A phenylalanine at the end of a helix, flanked by acidic side chains, marked this site on a DUF1871 domain-containing protein from Bacillota. The binder was a nanobody. Every structure and effect described here came from computation, and none was confirmed by experiment.

The target sequence: MKYNKIEKIINDWDPINLFPYSPPDEYRTEIEKIYNSCDKVCDKEALGRLIYKVFVDEFGDDVFKFNVNKCVEIAGLILSEDTL

The starting nanobody: QVQLVESGGGPVEAGGSLRLSCAASGRGFDYYDVAWFRQAPGKEREFLSVLRLISGSESIADSVKGRFTMSRDPAKITVYLQMNGLKPEDTAVYYCAAVFVGRKSLLRSADYYNDWGQGTQVTVSS

Here is the predicted structure of the unmutated complex.
């Protein structure tokens, strides 16, 4: 699974609405955690729960307002063979 | 970046109240986490409270819980610290600090904040 694909998907999603005010690499911590876990997680639902946990742990559930279902949708984009 | 200016400090009798203001300037202020710290002579900066402007969530240090509260003026770029039941040990320079949508676990650490005001003196007499 390619880092640059994860990076593009997360940055385009911008779930905290950080851009353009934050540096373009502000989600680096979250992207690295997702990337480092992806070889061990091939299931869309499991990767979605990981994404949810990563963002809630870093930002808090008072700031990260998306549910697990949205995170599963993002995981589906990450796991897709269709390169955007 | 945001520029911060504190005001509202001064002398106050024990048991009294003060409201500190942190006036901000800068773009995207609604996305900032804004905290109050204080520093007594010879001591490290002490975390008091943080208000997350994007969510309205407040976190307060146990040492001042029940006495201090944060609020904001929605019409202005201003955050307040209401301090009640003041004691001589509350005597310190009070600082506001801000970070653009901070990481929740780091919001209590003074070293995490990028933008600081110059401070306002609060002196509580016996």
């Amino acid at each position: 699974m390619k880092y640059n694909k994860i990076e593009k998907i997360i940055n385009d999603w911008d779930p905290i609405n950080l851009f353009p005010y934050s540096p373009p690499d502000e989600y680096r911590t979250e992207i690295e955690k997702i990337y480092n876990s992806c070889d061990k997680v091939c299931d869309k639902e499991a990767l979605g729960r990981l994404i949810y946990k990563v963002f809630v742990d870093e930002f808090g559930d008072d700031v990260f307002k998306f549910n697990v279902n949205k995170c599963v949708e993002i995981a589906g984009l990450i796991l897709s063979e269709d390169t955007l | 970046q945001v520029q911060l200016v504190e005001s509202g400090g001064g002398p106050v009798e024990a048991g009294g109240s003060l409201r500190l203001s942190c006036a901000a300037s800068g773009r995207g202020f609604d996305y900032y986490d804004v905290a109050w710290f204080r520093q007594a002579p010879g001591k490290e900066r002490e975390f008091l409270s943080v208000l997350r402007l994007i969510s309205g969530s407040e976190s307060i240090a146990d040492s001042v819980k029940g006495r201090f509260t944060m609020s904001r003026d929605p019409a202005k770029i201003t955050v307040y610290l209401q301090m009640n039941g003041l004691k001589p040990e509350d005597t310190a320079v009070y600082y506001c600090a801000a970070v653009f949508v901070g990481r929740k676990s780091l919001l209590r650490s003074a070293d995490y904040y990028n933008d600081w005001g110059q401070g306002t003196q609060v002196t509580v007499s016996s």

Numbering ran sequentially along each chain, with no antibody scheme. That phenylalanine was the target's F59. From the binder's CDR2, R52 hydrogen-bonded to its backbone and formed a salt bridge with target D62, which also took a hydrogen bond from binder S55. In CDR3, F100 lay against target L18, Y21 and S22, and V101 against I16, L18 and F59. Binder R103 paired with target E26, E30 and E58, while K104 made a backbone hydrogen bond with E58. Each variant was built on the reference, the best design up to that point, and compared with it.

The first variant combined Y to K at position 31, R to E at 52, S to K at 55 and F to Y at 100, and predicted binding was diminished. The complex could not be modelled reliably. Putting an acid where R52 had paired with target D62 may have caused repulsion, though the four replacements could not be separated.

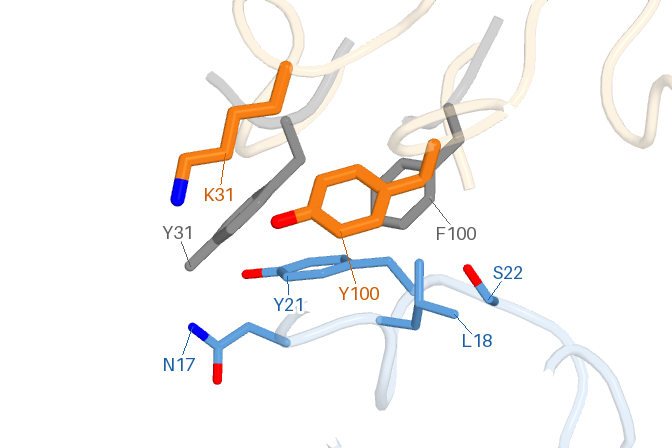
Replacements at 100 and 31 near target N17, L18, Y21 and S22, with old side chains gray, new ones orange and target residues blue. These views use one predicted model apiece and draw its polar contacts as dashes; only those that persist from model to model count as bonds in the text.

With D to E at position 111, the binder was predicted to hold about as tightly as the reference. Neither acid kept steady contact with this target from its place in CDR3. Binder Y31 settled against target Y21 without evident benefit, and the reference stayed.

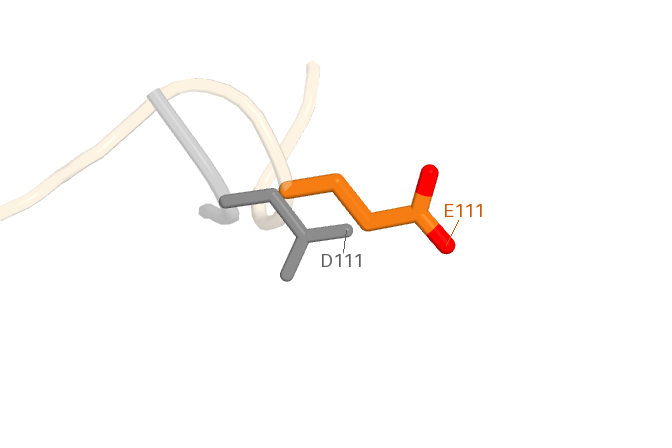
D to E at 111, with no target residue close enough to draw.

Together, R to K at position 52, I to V at 54, S to A at 55 and V to T at 101 sharply lowered predicted affinity. No dependable arrangement emerged. Plausibly, both CDR2 links to target D62 suffered, while threonine brought a hydroxyl to the greasy patch of I16, L18 and F59.

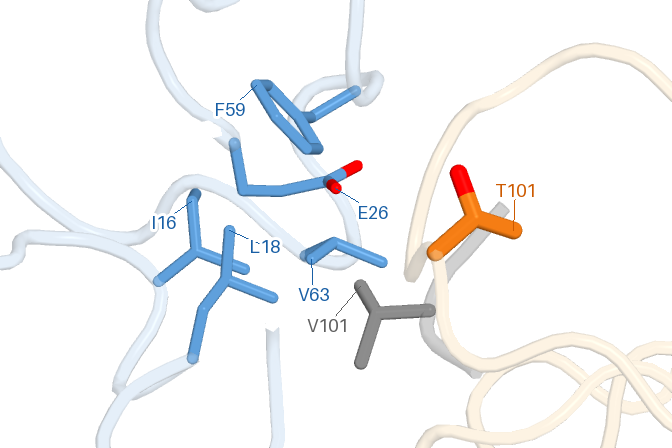
V to T at 101, with target I16, L18, F59 and V63.

The variant with V to M at position 101 and R to I at 103 was modelled as a much weaker binder. Its placement was uncertain, but isoleucine could not have replaced the salt bridges from R103 to three target glutamates. Methionine's share remained unknown.

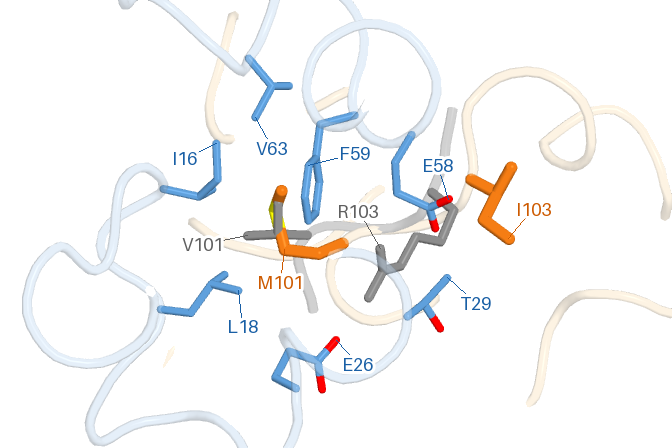
Replacements at 101 and 103 among target I16, L18, E26, E58 and F59.

Under R to F at position 52 and F to S at 100, the predicted interaction was strongly disfavoured. Again the partners found no trustworthy fit. Losing the charge facing target D62, the ring covering L18 and Y21, or both, could have been responsible.

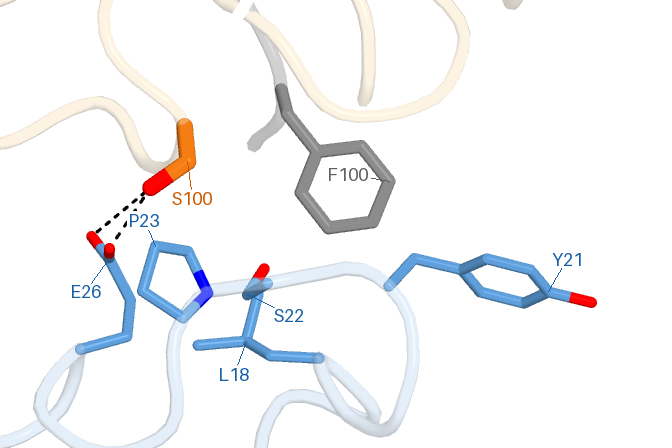
F to S at 100, beside target L18, Y21 and S22.

In the presence of R to Y at position 103 alone, modelled binding appeared diminished. The new contacts could not be read with confidence. Arginine had touched target F59, hydrogen-bonded to the E26 backbone and paired with the surrounding acids. Tyrosine offered bulk and a hydrogen-bond donor, so the missing charge was the likely cost.

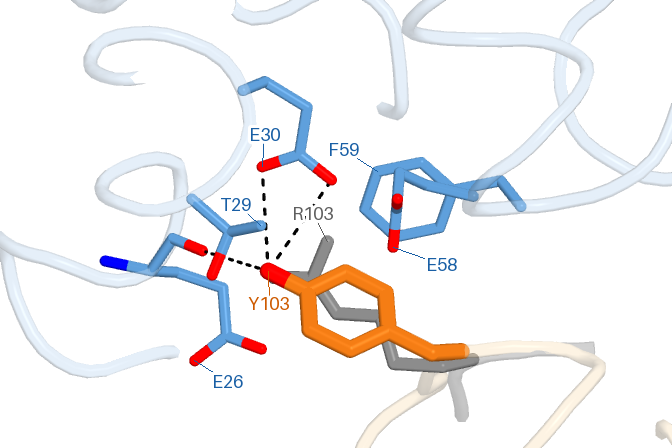
R to Y at 103, with target E26, E30, E58 and F59.

Carrying G to S at position 28 and R to W at 103, the next variant was predicted to bind far less tightly. It too lacked a reliable placement. G28, in CDR1, had only grazed target Y21, so suspicion fell mainly on another neutral ring facing the glutamates.

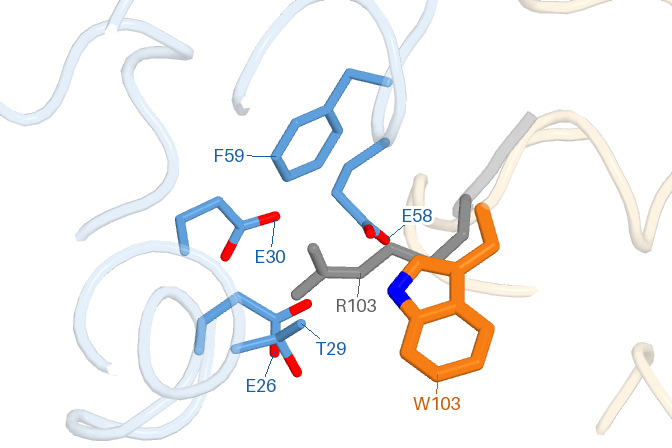
R to W at 103, with target E26, E30, E58 and F59.

G to D at position 28, with V to I at 101, raised predicted affinity. Binder D28 now hydrogen-bonded to target Y21 and rested against it. Isoleucine kept a branched hydrocarbon on I16 and L18, although its contact with F59 dropped out in this model. Either replacement might have helped, and both entered the new reference.

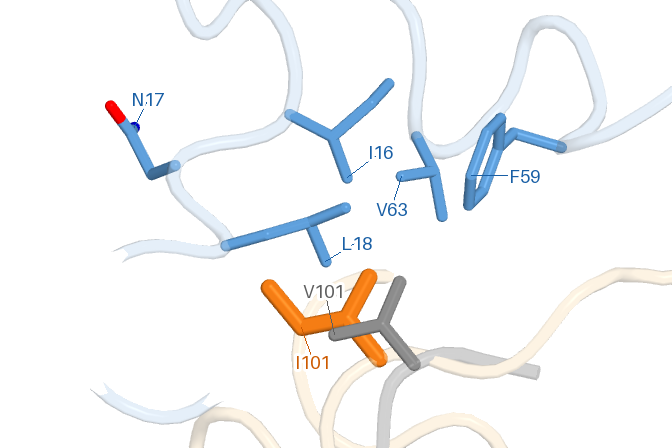
V to I at 101, near target I16, L18 and F59.

Modelled with R to G at position 27, the binder seemed no different in strength. Neither CDR1 residue engaged the target steadily. Neighbouring D28 lost its contacts with target Y21, which suggested that they were not essential. The reference kept R27.

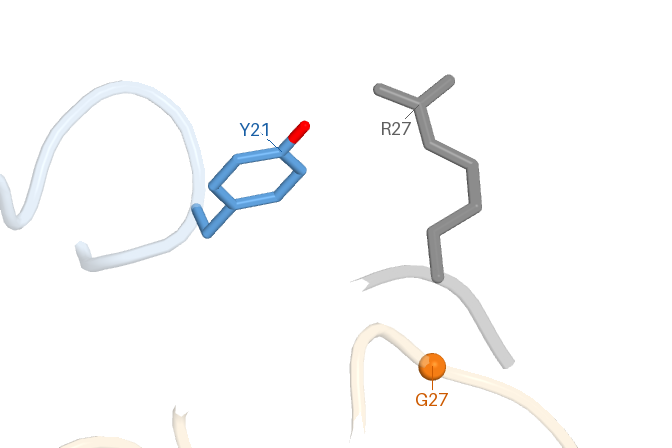
R to G at 27, with target Y21.

With S to Y at position 55, the computed interaction was disfavoured. Serine's hydrogen bond to target D62 vanished, and the ring lay against V63 and K65 instead. Binder S57 took up a hydrogen bond to D62, and R52 touched V63, but these apparently did not make up the loss.

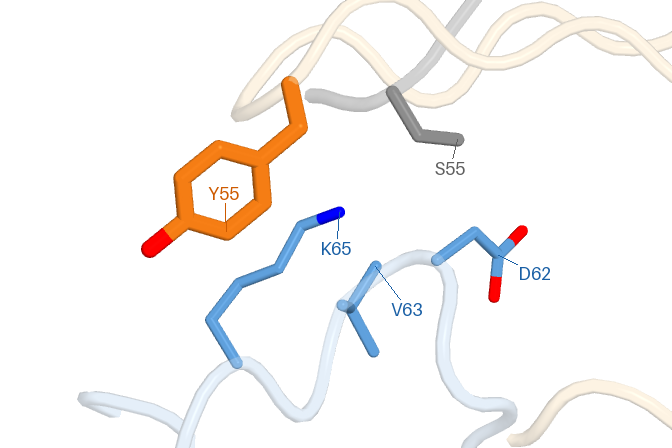
S to Y at 55, with target D62, V63 and K65.

Given D to T at position 28, R to S at 52, S to T at 55 and G to L at 102, predicted binding was greatly diminished. The model gave no firm arrangement. Serine could not preserve the R52 salt bridge with target D62, and leucine may have crowded the spot where glycine had brushed F59.

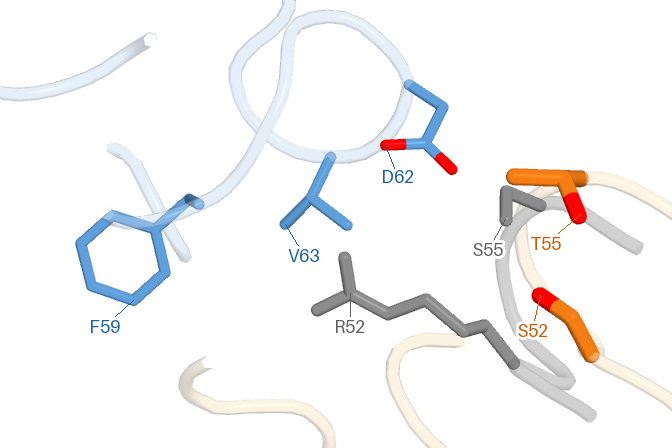
Replacements at 52 and 55, with target F59, D62 and V63.

The variant with Y to R at position 31 was predicted to bind more tightly than the reference. Tyrosine had made no steady contact there, whereas arginine hydrogen-bonded to the backbone of target N17. Its long, flexible donor seemed well suited to reaching that loop from CDR1, and this variant became the reference.

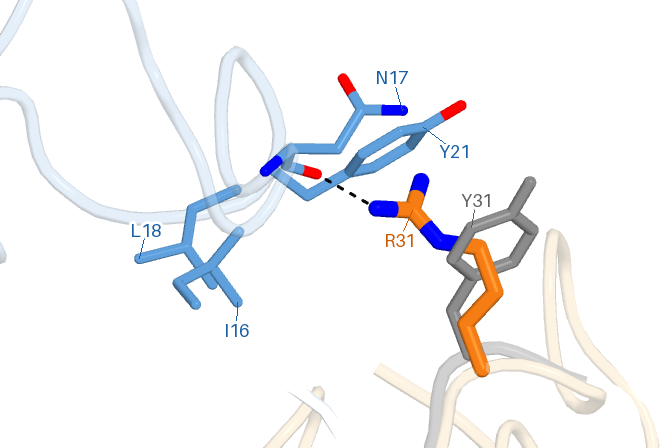
Y to R at 31, near target I16, N17, L18 and Y21.

S to L at position 55 cut predicted affinity severely. Leucine still touched target D62 but could not hydrogen-bond to it. As with tyrosine, a bulkier side chain had cost that bond, suggesting that this carboxylate preferred a small polar partner.

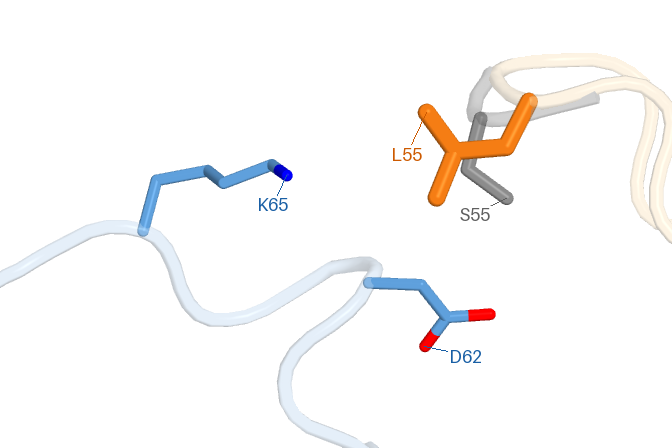
S to L at 55, with target D62 and K65.

Modelled with R to K at position 52 and R to Y at 103, the binder seemed far weaker. Despite its charge, K52 only skimmed target F59, D62 and V63, losing arginine's hydrogen bond and salt bridge. Y103 hydrogen-bonded to E30 and the E26 backbone but could form no salt bridges. Binder I101 gained contact with F59 while K104 lost it. Both arginine sites had probably suffered.

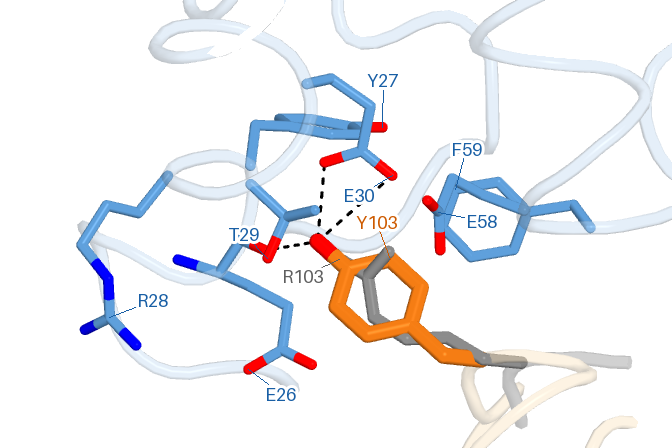
R to Y at 103, amid target E26, E30, E58 and F59.

Under S to R at position 57, V to I at 99, L to E at 106 and D to E at 111, the predicted interaction was favoured. Where serine had hardly reached target D62, R57 formed salt bridges with both D61 and D62. Binder R103 also settled against E58. The other three positions, all in CDR3, made no steady contact, so R57 was the likeliest contributor, though it was never tested alone. All four joined the reference.

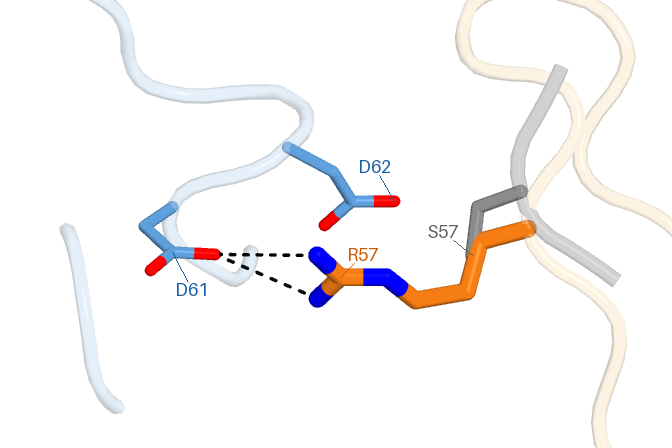
S to R at 57, with target D61 and D62.

In the presence of S to E at position 55 and I to Y at 101, modelled binding appeared much diminished. E55 gained a salt bridge with target K65 but lost the hydrogen bond to D62, leaving one acid against another. Y101 touched I16 and V63 while giving up L18 and F59, perhaps because the ring was too large for isoleucine's place.

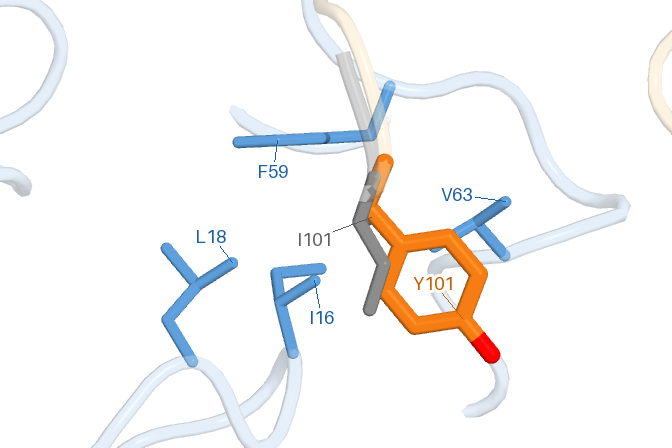
I to Y at 101, with target I16, L18, F59 and V63.

With R to K at position 57 and R to N at 103, the binder was predicted to hold far less tightly. K57 lost both salt bridges and scarcely met target D62. N103 hydrogen-bonded to E30 but lacked the charge to pair with it or E26. Binder K104 slipped off F59 and G60, and binder E106 lay near the like charge of target E26. Lost charge pairing was the probable cause.

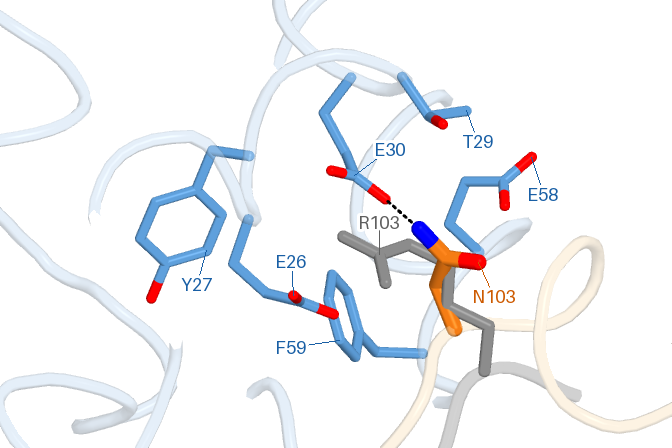
R to N at 103, with target E26, E30, E58 and F59.

The best design overall was therefore the reference carrying D28, R31, R57, I99, I101, E106 and E111. It was predicted to bind far better than the starting nanobody, with a confidently modelled interface.

Its sequence: QVQLVESGGGPVEAGGSLRLSCAASGRDFDRYDVAWFRQAPGKEREFLSVLRLISGRESIADSVKGRFTMSRDPAKITVYLQMNGLKPEDTAVYYCAAIFIGRKSELRSAEYYNDWGQGTQVTVSS

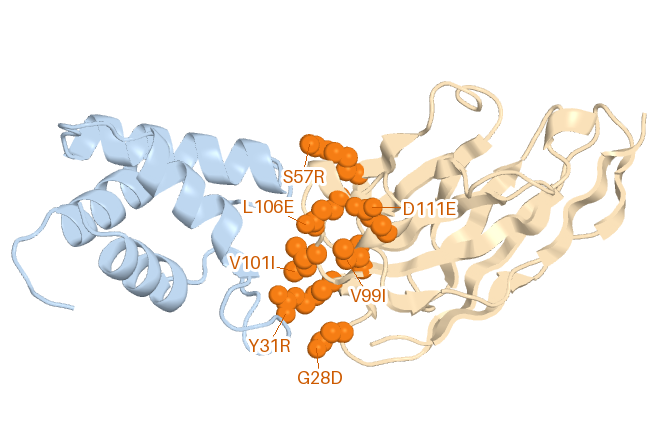
The final complex, with the target pale blue, the binder pale orange and side chains that differ from the start as orange spheres.

Taken together, the predictions favoured arginine facing the target's two acidic patches: binder position 103 at E26, E30 and E58, and positions 52 and 57 around D61 and D62. They favoured a small hydrogen-bond donor, serine, at 55. Between those patches, the best design kept F100 on target L18 and Y21, a branched hydrophobic residue at 101 on I16, L18 and F59, and the K104 backbone bonded to E58. At the edge, arginine at 31 helped, apparently by reaching the target's N17 backbone, while the value of D28 was less certain. The predictions argued against neutral residues at 103 and bulk at 55. More tentatively, because these came with other replacements, they also argued against lysine in place of arginine at 52 or 57, acids facing target D62, and polar or larger side chains at 101.